User: What is the target? Here are the sequences.

Target: MKGEGEARKKLLTVRVHPGSRKAKVEKLGEGEYRVHVLAPPEKGEANREVVAALADHFGLPPSRLRIVRGERSRIKLVALEPRG

Starting antibody Fv: VH: QVQLQQSDAELVKPGASVKISCKASGYTFTLLSMHWAKQKPEQGLEWIGYIKRLDGETKYNEKFKGKATLTADKSSSTAYMQLNSLTSEDSAVYFCKRSNGEHWGQGTTLTVSS VL: DIQMTQSPASLSVSVGETVTITCRASENILLGPAWYQQKQGKSPQLLVYAADMLADGVPSRFSGSGSGTQYSLKINSLQSEDFGSYYCQHTTDSPRTFGGGTRLEIK

Predicted starting complex, target first:
Amino acid sequence: MKGEGEARKKLLTVRVHPGSRKAKVEKLGEGEYRVHVLAPPEKGEANREVVAALADHFGLPPSRLRIVRGERSRIKLVALEPRG
Amino acid sequence: QVQLQQSDAELVKPGASVKISCKASGYTFTLLSMHWAKQKPEQGLEWIGYIKRLDGETKYNEKFKGKATLTADKSSSTAYMQLNSLTSEDSAVYFCKRSNGEHWGQGTTLTVSS
Amino acid sequence: DIQMTQSPASLSVSVGETVTITCRASENILLGPAWYQQKQGKSPQLLVYAADMLADGVPSRFSGSGSGTQYSLKINSLQSEDFGSYYCQHTTDSPRTFGGGTRLEIK
């Protein structure tokens, strides 16, 4: 039972544009989005805005989205967390 | 508790306009987009569009461009949908809903009759 | 635009049976659809989001599944309160189209 549990994790590649005049979510390709946020780069506020904007865009609770890589990067991986 | 309270049923003449309201309470109005849907009697649901209340940005189903105009008033926590140039094809129940789908308004019945 | 083709359009079943409703997207959708139940004269109510995530308060006899373009809602051991209409909806990108609906009736 080794490689049978293929990851079914839903992952998004997110390119962040901080310090924008307007919040916006743009689709760039399959599973890839550009997110414009008002908050300046770095600090937790931009990350919170990214998660909130994506959750609203997809119609999901924000608690189901988590940045799993690139918390300090303008390119982030965001996972949809399954719950039982 | 989250509530989306829609305005009362409307009976209007062809060619008129109507503005349906959806007042939100129990959450921060600006955090979630408001979506609108149409349901004709004994038919399915059609997605009309949404408005992002933070910056007023809208998206429309192409079918409803020119028919529907979505606006919002942050101070009253109310979203609006105006329907123009009404015909009998516009007779339907119209719903508002939050982006995450957990909460819908009760529906507003529009009857367009000569 | 992504079209959601839902089947069957209607279904007559008895209490206690297991029901599967399908929804096919015209192209791959990233997170999968939401599923709603609508009882006559009422607003739709969320059952499932993102293909397989059960909304709070929804009985465990409901489950969603699927990936890519093929999705299903399953109702195990149907109860009398489960009769009504069911809709899938694409929620990832605009337009947020609904499936045509499935009317679930008592046999």

Expert: It is A2V45_07930, a bacterial UPF0235 protein. The structures here are modeled, so every effect on binding is a prediction, not a measurement.

User: And the site?

Expert: It spans helical D56, H57, F58 and R64, strand residues L12, K27, Y33 and L80, and nearby loops. Target residues go unprefixed, while H: and L: mark the antibody's heavy and light chains, each numbered sequentially. Each trial is compared with the parent, the best design so far.

User: What do H:S33R and H:S99N do?

Expert: Computed binding goes down. Both serines hydrogen-bond to D56. The arginine forms a salt bridge there and the asparagine also bonds, but L:D93 loses its bridge to K27, which may offset the gains.

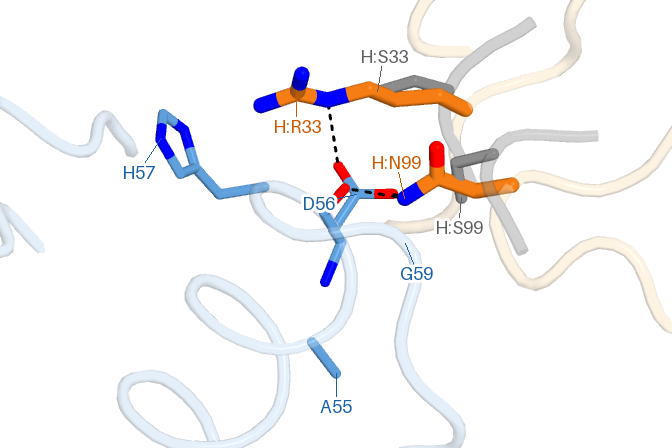
H:S33R and H:S99N near D56 and H57, with old side chains gray, new ones orange and target residues blue. Each close-up shows one of several predicted models, with close polar atoms joined by dashes; only those that persist from model to model count as bonds in the text.

User: How about H:L32R, L:N28G, L:L30V and L:L31N?

Expert: They send computed binding down. H:R32 and the new residues at L:30 and L:31 make hydrogen bonds, but L:30 stops touching L12 and G31, and L:T92 leaves F58. Polar bonds may compensate poorly for lost nonpolar packing.

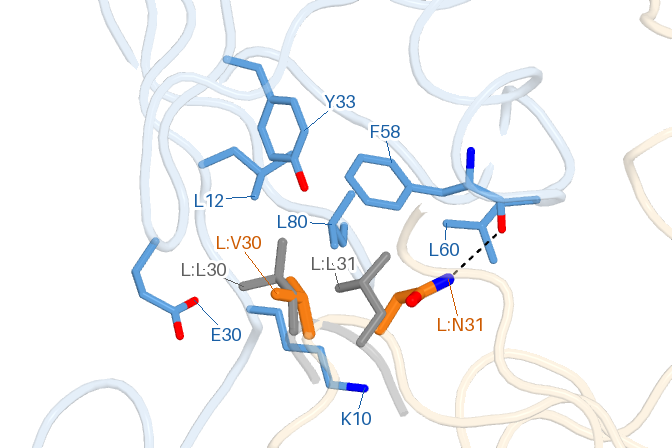
L:L30V and L:L31N beside K10, L12 and F58.

User: And H:S33Y, L:M53W and L:D93N?

Expert: Computed binding goes down sharply, and no reliable pose emerges. Bulky rings replace the serine at D56 and the methionine against R64, L80 and P82, while the charge facing K27 disappears. Any could be responsible.

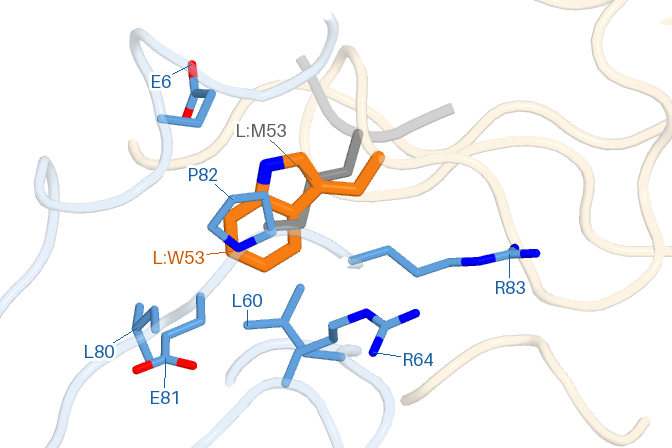
L:M53W near R64, L80 and P82.

User: What about H:S33T with L:A50R?

Expert: Down goes computed binding. Threonine preserves the bonds to D56, and arginine leans on L60, which alanine only grazed. However, L:L30 leaves L12 and G31, and L:T91 loses its bond to F58's backbone, suggesting the arginine disturbs its neighbors.

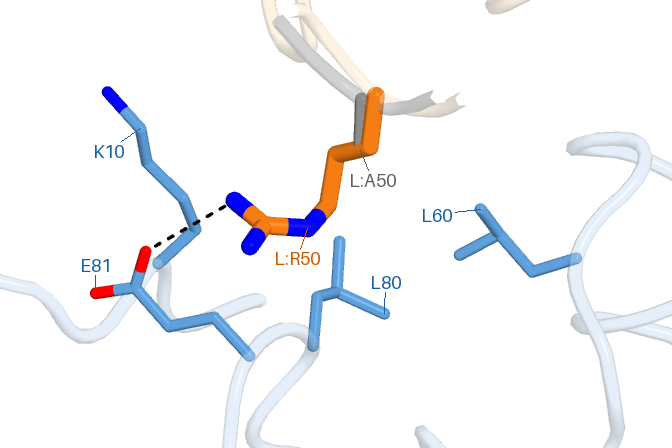
L:A50R near K10, L60 and L80.

User: Suppose we make H:L54E, H:S99A, L:Y49D and L:T91V?

Expert: Computed binding goes down. Alanine and valine lack the hydroxyls that bonded to D56 and F58's backbone. At framework position L:49, aspartate bridges to R64 but gives up the tyrosine's contact with P61.

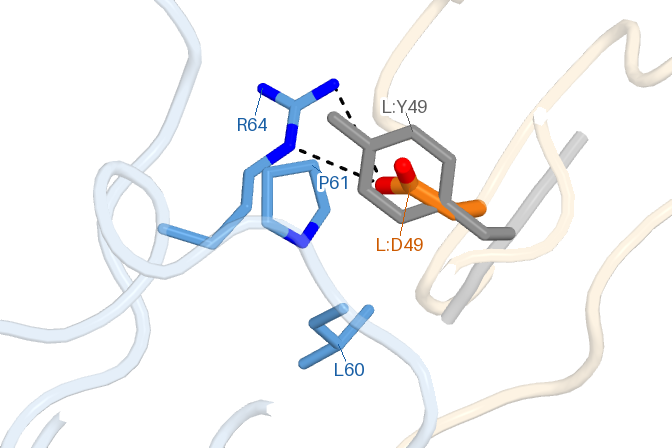
L:Y49D beside L60, P61 and R64.

User: How do H:K52Y, L:Y49N and L:T92F fare?

Expert: With these, computed binding goes down. H:Y52 reaches A23 and K24, but L:N49 merely brushes the surface where tyrosine covered L60, P61 and R64. L:F92 touches F58 without the old backbone bond to H57.

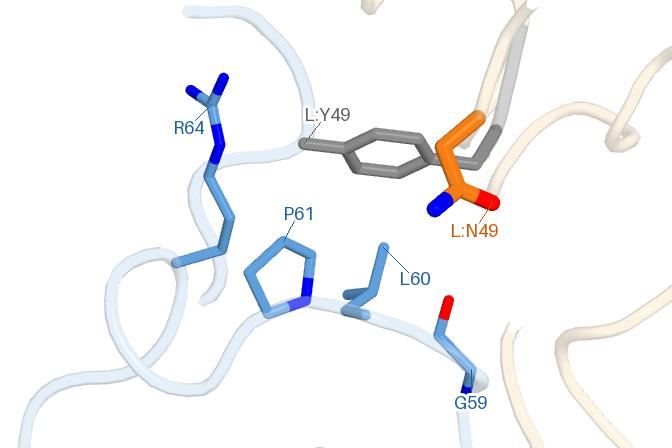
L:Y49N near L60, P61 and R64.

User: What follows from H:S33P, L:L30I and L:L31G?

Expert: Computed binding goes far down, leaving the pose uncertain. Proline has neither a hydroxyl nor a backbone NH to offer D56, and glycine removes the side chain against K10 and F58. Either loss could matter.

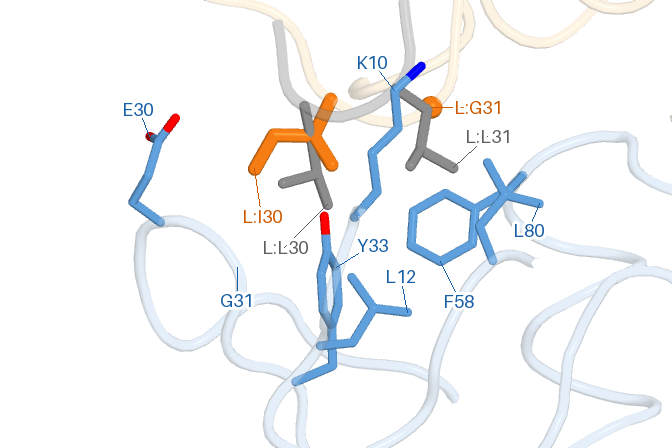
L:L30I and L:L31G overlaid on the parent's pose, near K10, L12 and F58.

User: And H:L31F, H:L54I, H:D55Y and H:S99D?

Expert: This set takes computed binding down. Both new rings reach A23, but H:D99 puts a negative charge beside D56, where serine made a hydrogen bond. Repulsion plausibly contributes.

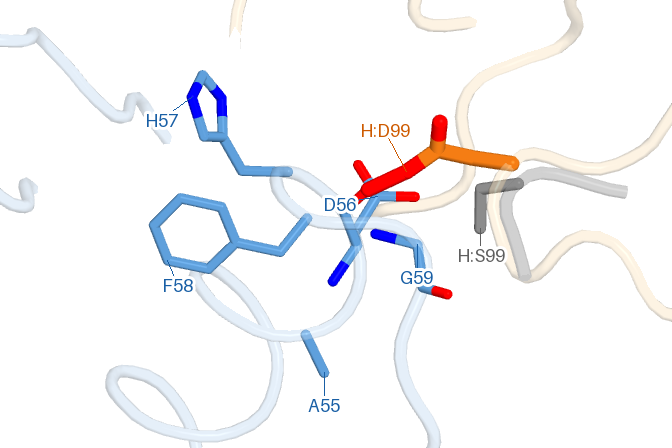
H:S99D beside D56 and H57.

User: What about H:S33V, H:S99V, L:Y49R and L:D93Y?

Expert: Computed binding goes down steeply, with no trustworthy pose. Both hydroxyls serving D56 vanish, as does the acid facing K27, and arginine could repel R64.

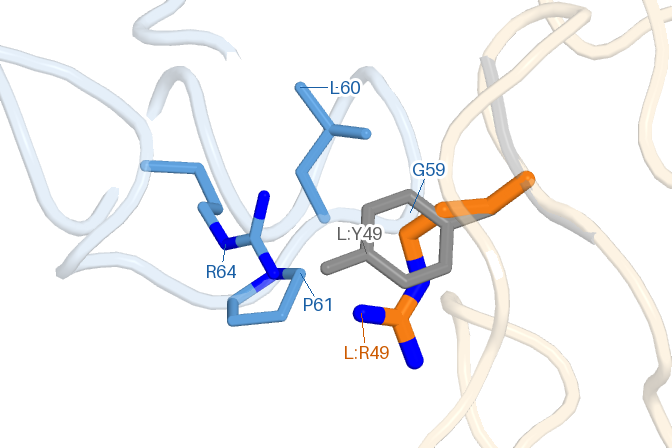
L:Y49R overlaid on the parent's pose, near L60, P61 and R64.

User: How about L:L30I with L:S94Y?

Expert: Computed binding goes up, so this becomes the parent. Isoleucine trades L12 and G31 for E30 and F58, while tyrosine grazes D56 and H57, where serine had no stable contact. L:D52 gains a bridge to K10, and H:S99 and L:R96 bond to D56's backbone. The benefit may be spread across these adjustments.

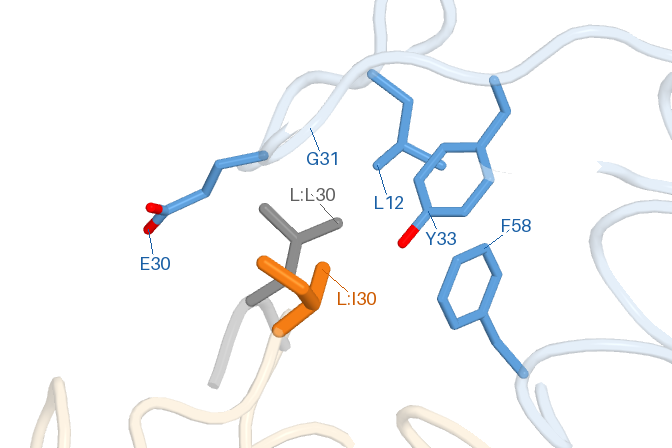
L:L30I among L12, E30 and F58.

User: From that parent, what do H:L32Q, H:S33R and L:L31G do?

Expert: They bring computed binding down, and the pose shifts. H:R33 bridges to D56, but the serine's hydrogen bonds go, and H:32 and H:S99 lose their holds there. Glycine leaves K10 and hardly reaches F58.

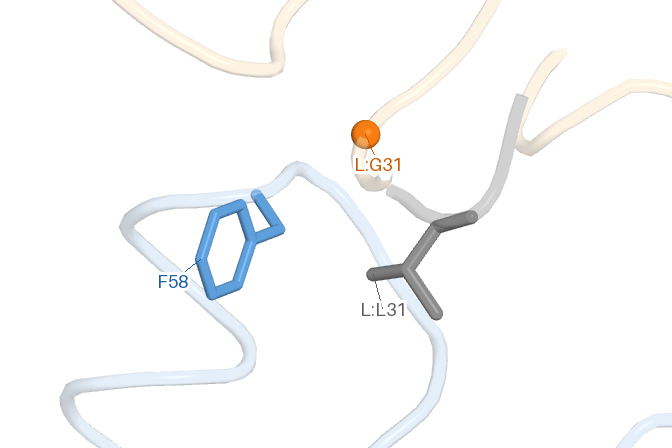
L:L31G near F58, with the parent overlaid on the new pose.

User: And L:I30V, L:L31K and L:D52W?

Expert: Computed binding goes down a long way, and the pose is unreliable. Tryptophan removes the bridge to K10, while lysine brings a like charge near it and replaces a leucine against F58. Both seem ill suited.

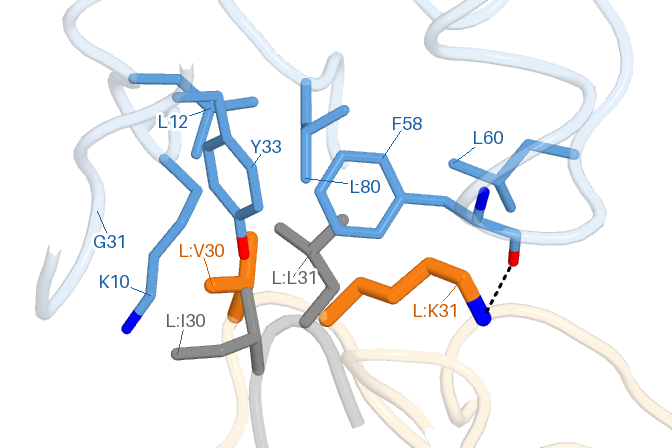
L:I30V and L:L31K near K10, L12 and F58.

User: What happens with H:L32Y, H:E57D, L:M53Y and L:R96F?

Expert: Up goes computed binding, and all four swaps carry forward. Where methionine touched L80 and E81, L:Y53 spreads across R64, L80, P82 and R83 and bonds to E81's backbone. H:D57 adds a bridge to K22, and L:F96 exchanges bonds to the target's backbone for packing against H57. H:Y32 only skims D56. The broader aromatic coverage may help.

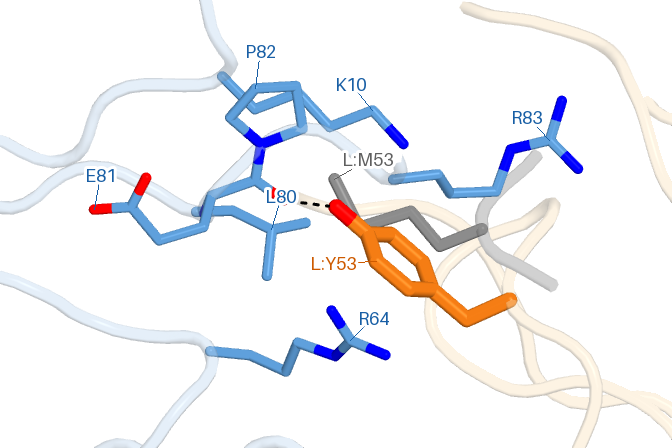
L:M53Y among R64, L80, E81, P82 and R83.

User: How about H:R53P, H:D57E and L:T92E?

Expert: Computed binding goes up, making this the parent. L:E92 keeps threonine's contacts with K27 and Y33, adding a salt bridge to the first and a hydrogen bond to the second, a natural fit for an acid. H:E57 trades its K22 bridge for contact with K22 and K24. H:P53 lets go of D56, while H:K52 bridges to it. No swap can take sole credit.

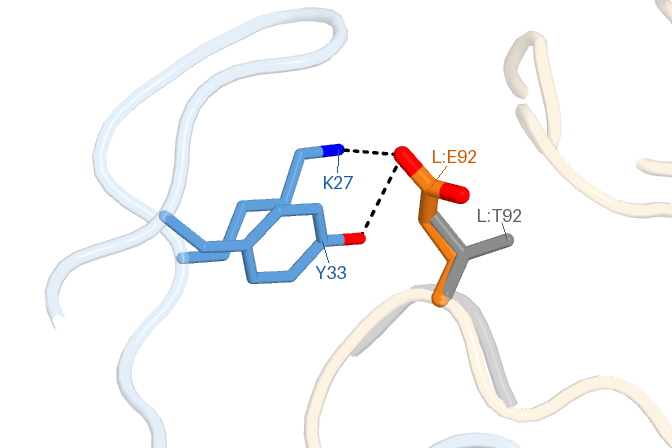
L:T92E beside K27 and Y33.

User: What if we make L:Y53M, L:Y94S and L:F96R?

Expert: Then computed binding goes down. Methionine loses R83 and the E81 bond. Serine abandons the parent tyrosine's bonds to H57 and V25's backbone. Arginine bonds to H57, but the rings together apparently serve better.

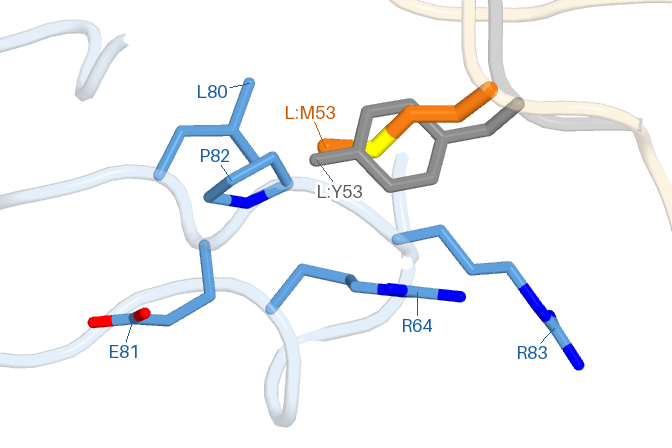
L:Y53M near R64, L80 and R83.

User: And H:E57D, L:Y53M and L:E92G?

Expert: These move computed binding down. Aspartate loses K24, methionine again loses E81 and R83, and glycine keeps only its backbone bond to Y33. This fits useful roles for L:Y53 and L:E92 without isolating either.

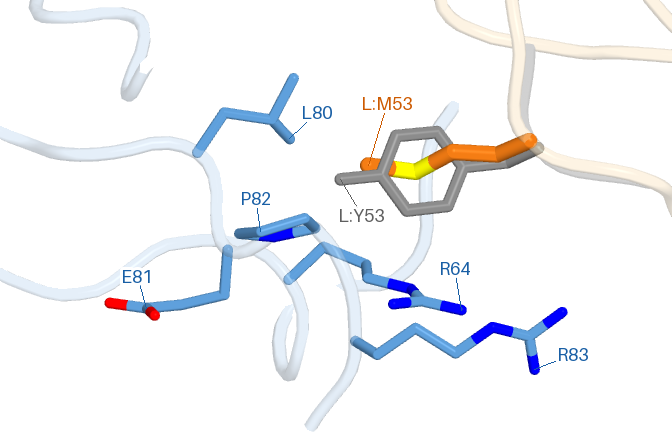
L:Y53M beside L80, E81 and P82.

User: What about H:L54I, L:T91L and L:D93W?

Expert: Computed binding goes down. Tryptophan extends from K27 to V25, E26 and H57, but L:L91 trades a backbone bond to H57 for contact with F58, and H:K52 loses its D56 bridge. The extra coverage seemingly cannot repay those losses.

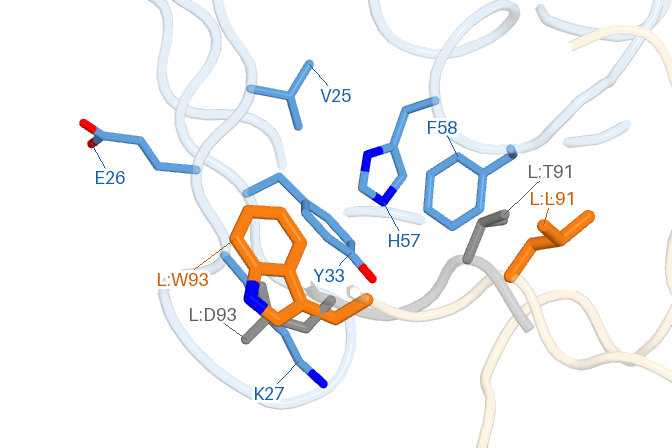
L:T91L and L:D93W near K27, H57 and F58.

User: Which design is best overall?

Expert: The current parent, with computed binding far above the start and a confidently predicted interface. It carries H:L32Y, H:R53P, L:L30I, L:M53Y, L:T92E, L:S94Y and L:R96F, with H:57 back at glutamate.

Its sequence: VH: QVQLQQSDAELVKPGASVKISCKASGYTFTLYSMHWAKQKPEQGLEWIGYIKPLDGETKYNEKFKGKATLTADKSSSTAYMQLNSLTSEDSAVYFCKRSNGEHWGQGTTLTVSS VL: DIQMTQSPASLSVSVGETVTITCRASENIILGPAWYQQKQGKSPQLLVYAADYLADGVPSRFSGSGSGTQYSLKINSLQSEDFGSYYCQHTEDYPFTFGGGTRLEIK

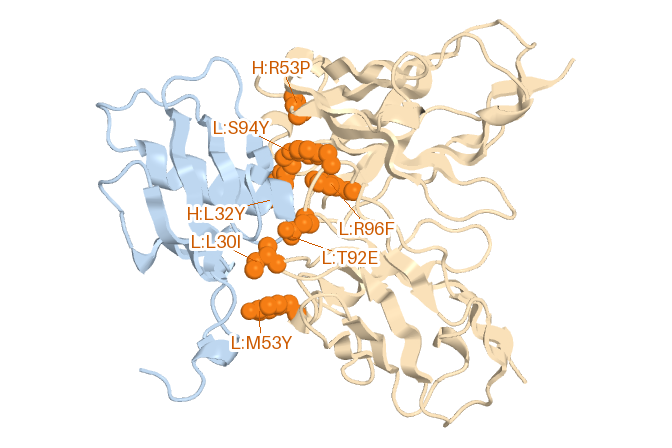
The final complex, with the target pale blue, the binder pale orange and side chains changed from the start as orange spheres.

User: What does this target want from a binder?

Expert: The swaps came in groups, so single-position preferences are inferences. Around D56, the predictions favor small hydroxyl residues at H:33 and H:99, supported by H:K52. They favor aliphatic side chains at L:30 and L:31 against L12 and F58, and rings at L:94 and L:96 against H57. Tyrosines at L:49 and L:53 cover the stretch around P61, R64 and L80, while glutamate at L:92 suits K27 and Y33.

They disfavor replacing those serines, placing an acid beside D56, trading away L:L31 or L:Y49, and adding bulk at the expense of existing polar bonds.